A site that mixes hydrophobic helical surfaces with acidic side chains and exposed backbone poses a chemical problem: a binder must cover the nonpolar parts without leaving buried polar groups unpaired. Here the site belonged to the transcription antitermination protein NusB, and the binder was a 124-residue nanobody. All structures and binding effects came from computation rather than measurement.

Target sequence: MTGAAGTFGAASTKSTPAGRRRSAARLAAVQALYEMDMAGAEADEVLEEFLQMRWRHGAAHDDASGPAPRGGDDTPDGGAMTEPDNEFLGDLVHGVSTRRQELDGLIAQALSGERTVDRLETLLRVILRGGAYELSAKPDVPAAVVITEYLDVAHAFFDDKGVSLVNGVLDHLARNLRAGEF

Starting nanobody: QLQLVESGGGLVQAGGSLRLSCTASGRPGIMGWFRQGPGKEREFVASIIWNFGYTYYADSVKGRFTISRDNAKNTLYLQMNSLKSEDTAVYYCAKAAEGFFPFSGRFIEGFVVWGKGTRVTVSS

A model of the two together, with the target as the first chain:
């Protein structure tokens, strides 16, 4: 399928179980980072809670956990998700947390007009940090894939304006950090 | 402006099944089903993160209810099996506010667009 549904919407990593687990890890990382910003908790504390809760609830589903025929029986506070790639989840949460000031600096350079990182809606800021982290720290993941994955996350929570902001910022960062891919 | 239209409610005997539908006029995002029984407050039933298809359920309906969606019809479903008299309620379709991620049991406060509801009565 070669549709023009979005700037980078033609590429998908969700066709394989490993790709679905990495996409689930990105969503879980965004959730964990959002909780850290809202509650002020430390990365290790939030990850331990997520791994304990998700392991308990996710132990009942296996490789049949594709694009969510069922998310399980759990409430959103327990967070039933397709089994994420736990190593990747941990890397995302720790990587973003450790490099937060650097990532915010990159985001700030890509924002325009009256926008500042501090004035972004919390979930937008977290999504942008995740994308910025992967673009700067994960050269083995193509920039187009990173952008598409975080746009998929943004689409879950925002209309076209929010999604366009994420696309614009991550595209700007990709062109600066990954010039050889363009 | 997003509008939500529920259908499928009715009278059913205990042990029976019903399927509720909710058609959205705009982008669904994060959607859920809530219900309000006689003399009770509105409570969470199930939710879905639309583009991921990931689902969450209240403990009281796990194993009996299934939330799903049809992208082509922009329609949310709730398949309700093994119905009990306690399931008698008005059922509401709802969409979460932009930027709301369901977290730590705070489900209802984040849902801001509501349908008019559809009544389900389970006779014993």
């Amino acid at each position: 399928m070669t549709g023009a549904a979005g700037t980078f919407g033609a590429a998908s990593t969700k066709s394989t179980p490993a790709g679905r687990r990495r996409s689930a890890a990105r969503l879980a990382a965004v959730q964990a980072l959002y909780e850290m910003d809202m509650a002020g908790a430390e990365a290790d504390e939030v990850l331990e809670e997520f791994l304990q809760m998700r392991w308990r609830h996710g132990a009942a589903h296996d490789d049949a956990s594709g694009p969510a025929p069922r998310g399980g029986d759990d409430t959103p506070d327990g967070g039933a998700m397709t089994e994420p790639d736990n190593e990747f989840l941990g890397d995302l949460v720790h990587g973003v947390s450790t490099r937060r000031q650097e990532l915010d600096g990159l985001i700030a350079q890509a924002l325009s007009g009256e926008r500042t990182v501090d004035r972004l809606e919390t979930l937008l800021r977290v999504i942008l940090r995740g994308g910025a982290y992967e673009l700067s720290a994960k050269p083995d993941v193509p920039a187009a894939v990173v952008i598409t994955e975080y746009l998929d996350v943004a689409h879950a929570f925002f209309d076209d304006k929010g999604v366009s902001l994420v696309n614009g910022v991550l595209d700007h960062l990709a062109r600066n950090l990954r010039a050889g891919e363009f | 402006q997003l509008q939500l239209v529920e259908s499928g409610g009715g009278l059913v005997q205990a042990g029976g099944s019903l399927r509720l539908s909710c058609t959205a006029s705009g982008r669904p995002g994060i959607m859920g089903w809530f219900r309000q029984g006689p003399g009770k407050e509105r409570e969470f039933v199930a939710s879905i993160i639309w583009n991921f298809g990931y689902t969450y359920y209240a403990d009281s309906v796990k194993g009996r209810f299934t939330i799903s969606r049809d992208n082509a019809k922009n329609t949310l479903y709730l398949q309700m099996n093994s119905l009990k008299s306690e399931d008698t309620a008005v059922y509401y379709c709802a969409k979460a506010a932009e930027g709301f991620f369901p977290f730590s049991g705070r489900f209802i406060e984040g849902f801001v667009v509501w349908g008019k509801g559809t009544r389900v009565t389970v006779s014993s």

Numbering is sequential along each chain and follows no antibody scheme. All substitutions were in the binder, and each variant was compared with its parent, the best design at that point.

## Variant 1

In p.Ile30Tyr/p.Asn51Ser, the original isoleucine lay against target Phe157, while the asparagine touched target Ala156 and hydrogen-bonded to the Asp152 backbone. The variant was predicted to associate about as readily as the parent, which was retained. Both new side chains made only glancing contact, but the binder shifted and its Ile49 met target Leu27 and Phe157, possibly compensating.

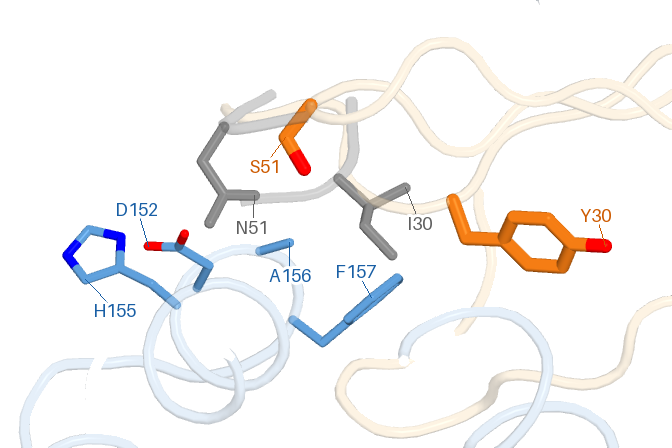
The p.Ile30Tyr/p.Asn51Ser substitutions (old side chains gray, new orange) with target Asp152, His155, Ala156 and Phe157 (blue). Only one of the repeated predictions is pictured each time, with dashes for its possible hydrogen bonds; some don't hold up in repeat predictions, and the text doesn't count them.

## Variant 2

Before p.Thr55His/p.Gly99Trp, the threonine had no stable contact, and the glycine formed a backbone-to-backbone hydrogen bond with target Phe157. For this pair, predicted binding was far lower. No reliable pose emerged. Tryptophan may have prevented the close backbone approach that glycine allowed.

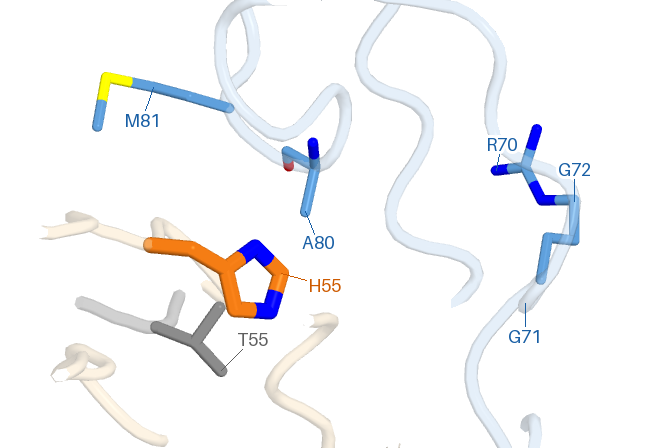
The p.Thr55His substitution with target Arg70, Ala80 and Met81.

## Variant 3

The p.Gly53Leu/p.Tyr56Arg variant replaced a glycine that grazed target Pro67 and a tyrosine without a steady partner. Introducing these substitutions decreased predicted affinity. Binder Arg56 lay near target Arg54, suggesting charge repulsion, and in the shifted pose binder Asn51 no longer rested on target Ala156.

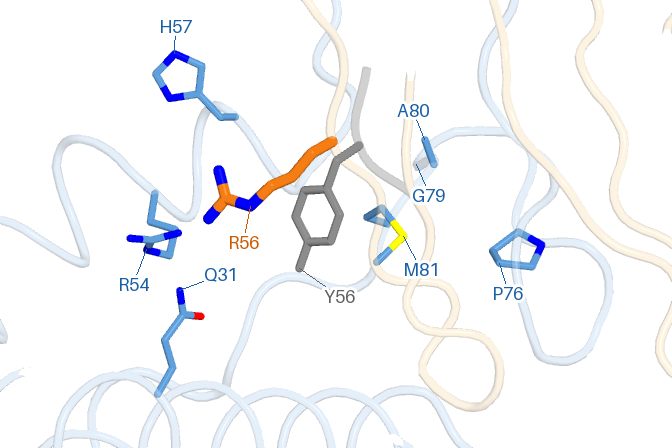
The p.Tyr56Arg substitution with target Gln31, Arg54 and His57.

## Variant 4

In p.Arg27Val/p.Gly29Trp/p.Phe52Trp/p.Phe100Pro, the arginine had hydrogen-bonded to the target backbone at His155 and Phe158, and binder Phe52 had nestled against target Leu27, Asp152, Val153 and Ala156. The other two residues made marginal contacts. The variant was predicted to associate far less readily. It could not be placed reliably, perhaps because two well-connected side chains changed together.

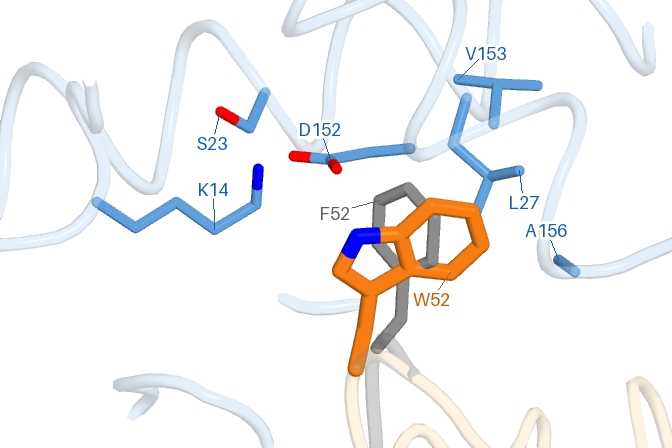
The p.Phe52Trp substitution, laid onto the parent's pose, with target Leu27, Asp152, Val153 and Ala156.

## Variant 5

The p.Pro102Leu/p.Phe107Val variant replaced a proline that brushed target Gln31 and a phenylalanine with no persistent contact. Predicted binding was much lower, with no dependable pose. The parent's contacts did not explain this, although either residue might have supported the binding loop's shape.

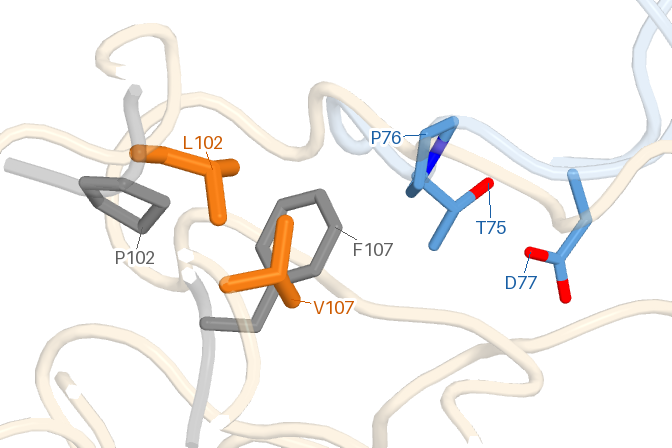
The p.Pro102Leu/p.Phe107Val substitutions with target Thr75, Pro76 and Asp77.

## Variant 6

Before p.Tyr54Val/p.Phe101Ile, the tyrosine contacted target Leu27 and Met81, and the phenylalanine lay among target Leu27, Val30, Gln31, Tyr34, Leu123 and Phe157. Introducing the pair increased predicted affinity, and this variant became the parent. Valine kept the tyrosine's partners, while isoleucine retained target Gln31, Tyr34, Leu123 and Phe157. The pose shifted, suggesting that smaller hydrophobic side chains let the binder settle better, though neither substitution was tested alone.

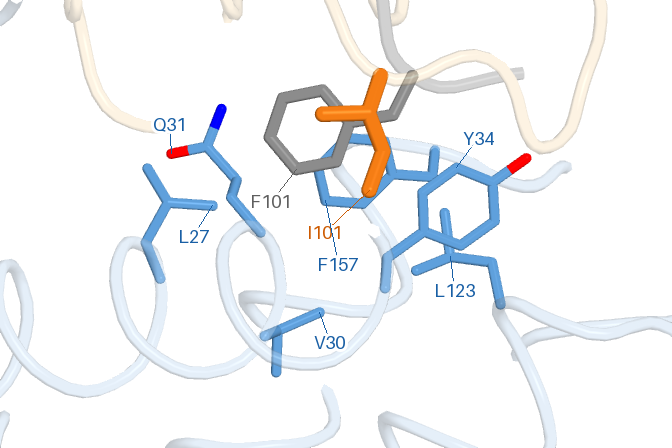
The p.Phe101Ile substitution with target Gln31, Tyr34, Leu123 and Phe157.

## Variant 7

The p.Arg27His/p.Asn51Phe/p.Phe52His/p.Gly99Phe variant replaced the binder's hydrogen-bonding partners for target His155, Asp152 and Phe157, along with the phenylalanine against target Leu27 and Val153. It was predicted to associate far less readily than the parent. No credible pose was found; crowding at binder positions 51 and 99 or a more polar ring at 52 could have contributed.

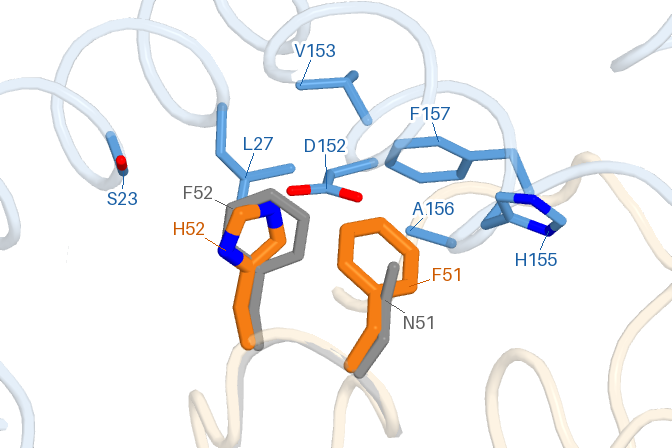
The p.Asn51Phe/p.Phe52His substitutions, laid onto the parent's pose, with target Leu27, Asp152 and Ala156.

## Variant 8

In p.Ile30His/p.Val54Phe/p.Phe100Val/p.Phe103Asp, the isoleucine had contacted target Phe157, and the valine target Leu27 and Met81. Binder Phe100 had grazed target Phe157, and binder Phe103 had rested on target Phe50. For this set, predicted binding was far lower. The pose was unresolved, but placing polar groups at hydrophobic contacts was a plausible cost.

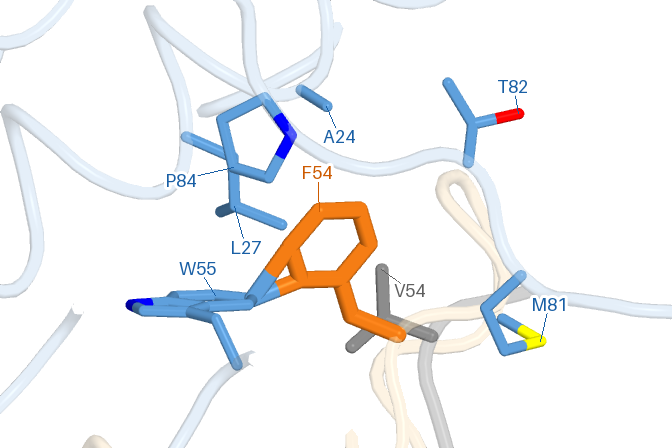
The p.Val54Phe substitution with target Leu27, Trp55 and Met81.

## Variant 9

The p.Asn51Gln/p.Val54Ile variant added one carbon each to side chains that contacted target Asp152 and Ala156, and target Leu27 and Met81, respectively. Introducing the pair sharply decreased predicted affinity. Glutamine hydrogen-bonded to the target backbone at Ala156 instead of Asp152, and isoleucine kept only target Leu27. The extra length may have pushed the binder into a poorer position.

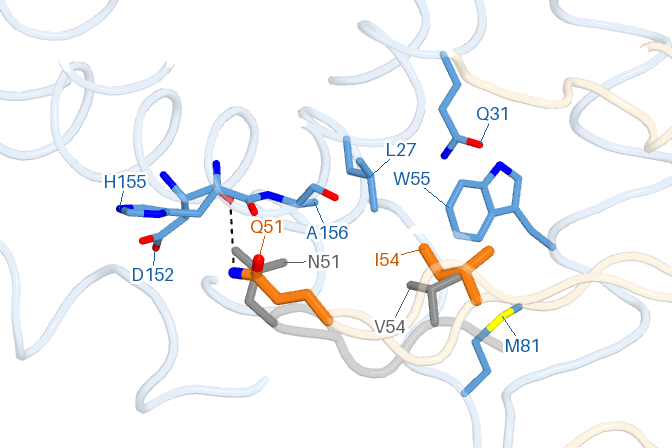
The p.Asn51Gln/p.Val54Ile substitutions with target Leu27, Met81, Asp152 and Ala156.

## Variant 10

In p.Asn51Thr/p.Phe52Leu, both original residues had contacted target Asp152 and Ala156, with the phenylalanine also reaching Leu27 and Val153. The variant was predicted to associate much less readily, and its placement was uncertain. Leucine may have been a poor replacement for the flat aromatic ring, although threonine could also have contributed.

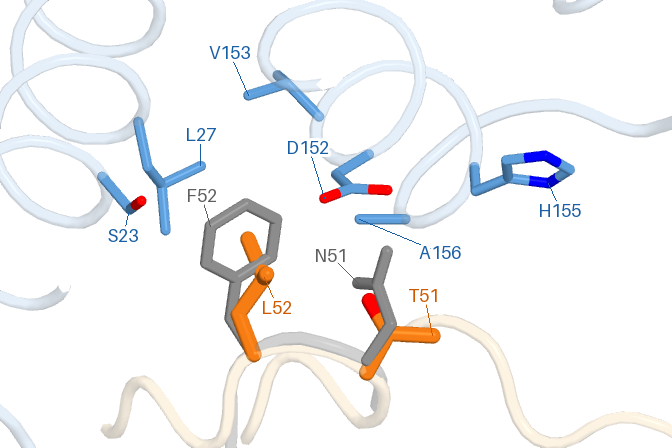
The p.Asn51Thr/p.Phe52Leu substitutions with target Leu27, Asp152, Val153 and Ala156.

## Variant 11

Before p.Ile30Ala/p.Ile101Phe/p.Ser104Asp/p.Gly110Asp, both isoleucines contacted target Phe157, the serine skimmed target Met53, and the glycine had no steady partner. For this combination, predicted binding was far lower, without a reliable pose. The starting binder had accommodated Phe101, so the shortened residue 30 or the added negative charges seemed likelier causes of so large a loss.

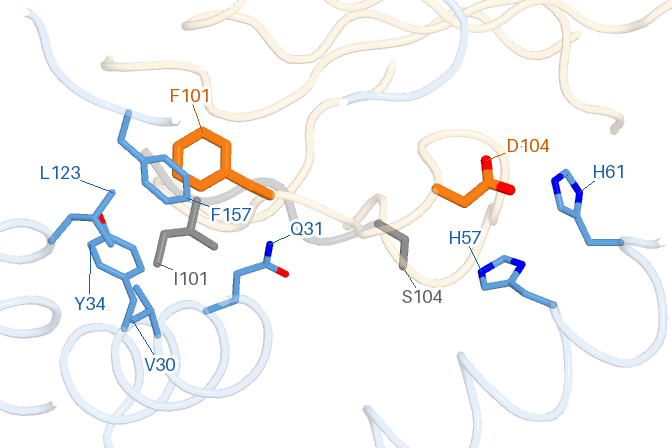
The p.Ile101Phe/p.Ser104Asp substitutions with target Gln31, Tyr34, Leu123 and Phe157.

## Variant 12

The p.Gly29Leu/p.Gly99Leu variant replaced one glycine that brushed target Ala156 and another that hydrogen-bonded to the target Phe157 backbone. Introducing the leucines greatly decreased predicted affinity. No trustworthy pose remained, consistent with a lack of room for side chains at one or both positions.

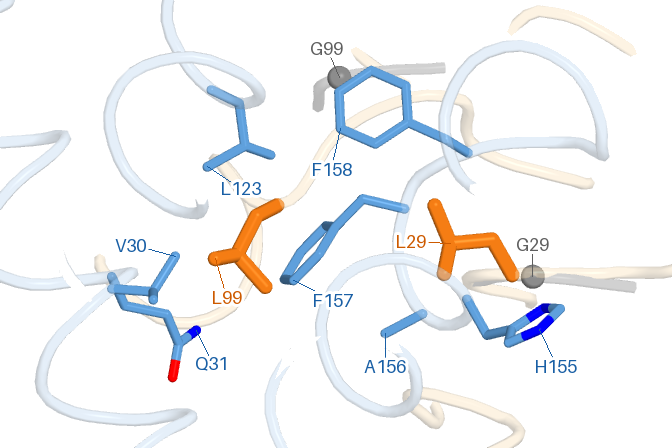
The p.Gly29Leu/p.Gly99Leu substitutions, laid onto the parent's pose, with target Ala156, Phe157 and Phe158.

## Variant 13

The p.Ile30Ala/p.Asn51Ala variant trimmed the isoleucine against target Phe157 and the asparagine bonded to the target Asp152 backbone. It was predicted to associate less readily than the parent. Binder Ala30 scarcely reached target Phe157, binder Ala51 kept only target Ala156, and binder Phe52 lost target Asp152. Contacts gained elsewhere in the shifted pose apparently did not compensate.

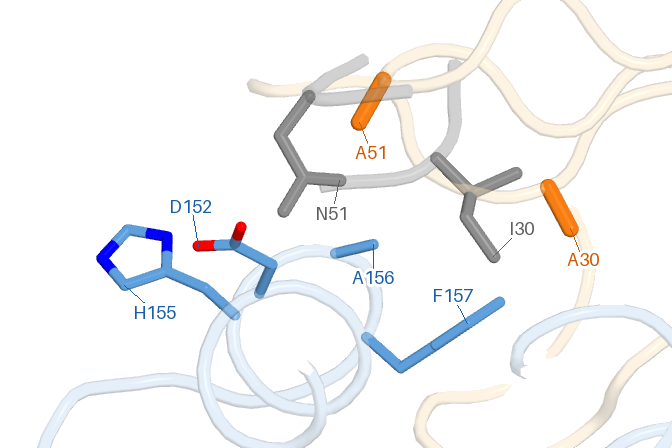
The p.Ile30Ala/p.Asn51Ala substitutions with target Asp152, Ala156 and Phe157.

## Variant 14

Before p.Ile30Val/p.Phe103Met, the two residues lay against target Phe157 and Phe50, respectively. For this pair, predicted binding was higher, and both substitutions were carried forward. Valine retained target Phe157, while methionine met target Tyr34 and Glu35, perhaps because its flexible chain suited that helix. As the pose shifted, binder Ile49 gained target Phe157, binder Ile101 gained target Val30, and binder Asn51 moved its hydrogen bond to the target His155 backbone.

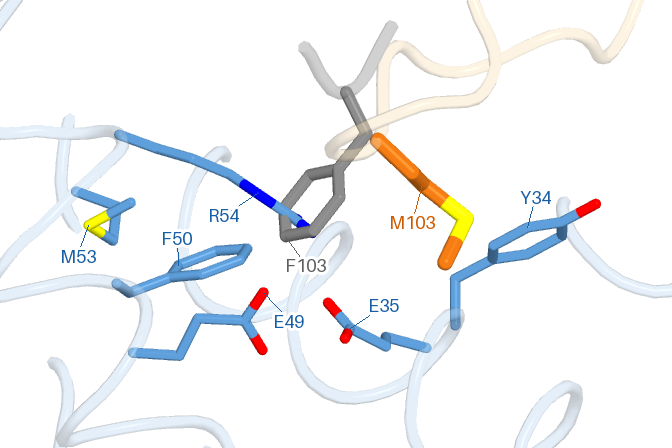
The p.Phe103Met substitution with target Tyr34, Glu35 and Phe50.

## Variant 15

In p.Asn51Ser/p.Gly53Asp/p.Tyr56Leu/p.Ile108Glu, the asparagine and tyrosine had hydrogen-bonded to target His155 and Gln31, respectively. The glycine had grazed target Ala80 and Met81, and the isoleucine had no stable contact. Introducing the set increased predicted affinity, and it was kept. Serine only brushed target Ala156, the other new residues had no steady partners, and the shifted binder lost further contacts with target Val30 and Gln31. The contacts therefore did not explain the gain.

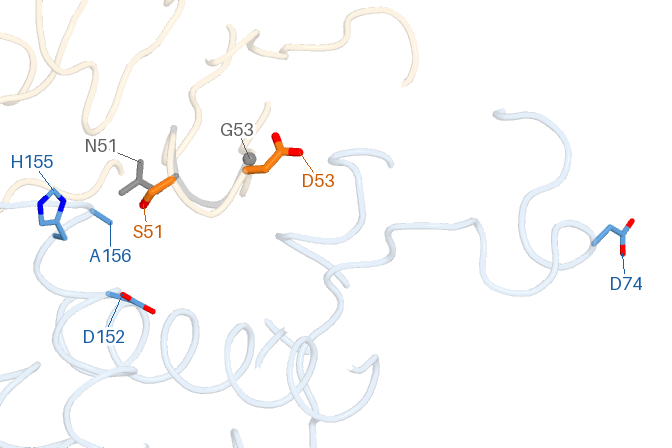
The p.Asn51Ser/p.Gly53Asp substitutions with target Asp74, Asp152, His155 and Ala156.

## Final design and site preferences

Variant 15 was the best design overall and was predicted to bind far better than the starting nanobody. It carried p.Ile30Val/p.Asn51Ser/p.Gly53Asp/p.Tyr54Val/p.Tyr56Leu/p.Phe101Ile/p.Phe103Met/p.Ile108Glu, and its interface was modelled with confidence.

Final nanobody: QLQLVESGGGLVQAGGSLRLSCTASGRPGVMGWFRQGPGKEREFVASIIWSFDVTLYADSVKGRFTISRDNAKNTLYLQMNSLKSEDTAVYYCAKAAEGFIPMSGRFEEGFVVWGKGTRVTVSS

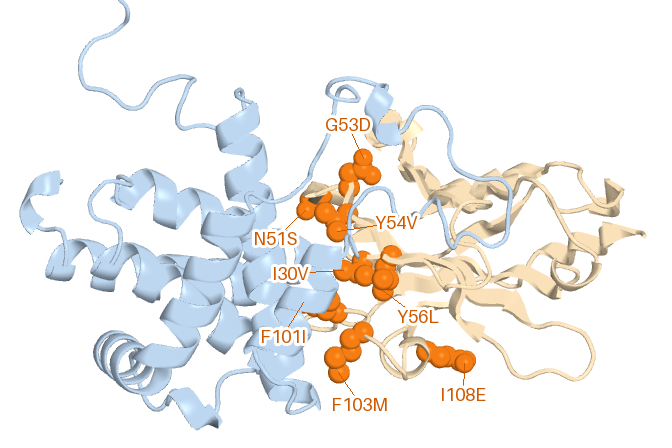
The final complex, with the target pale blue, the binder pale orange and side chains that differ from the start as orange spheres.

Because substitutions always came in groups, preferences at single positions remained inferences. The predictions favored moderately sized hydrophobic side chains: binder Val30, Ile49 and Ile101 around target Phe157, binder Val54 on target Leu27, and binder Met103 along target Tyr34, Glu35 and Met38. They also favored keeping the aromatic binder Phe52 against target Leu27, Asp152, Val153 and Ala156.

Polar contacts centered on the target backbone, where binder Arg27, Gly99 and Glu98 hydrogen-bonded to His155, Phe157 and Asp159, respectively. Binder Arg27 also formed a salt bridge with target Asp159, possibly offsetting the nearby like charge of binder Glu98. Binder position 51 accepted asparagine or serine, and its hydrogen bond was dispensable.

The predictions disfavored variants that enlarged binder Gly29 or Gly99, replaced its Arg27 or Phe52, cut position 30 to alanine, or put a residue larger than asparagine at 51. They likewise argued against changing binder Pro102 and Phe107 together, or placing a positive charge beside target Arg54.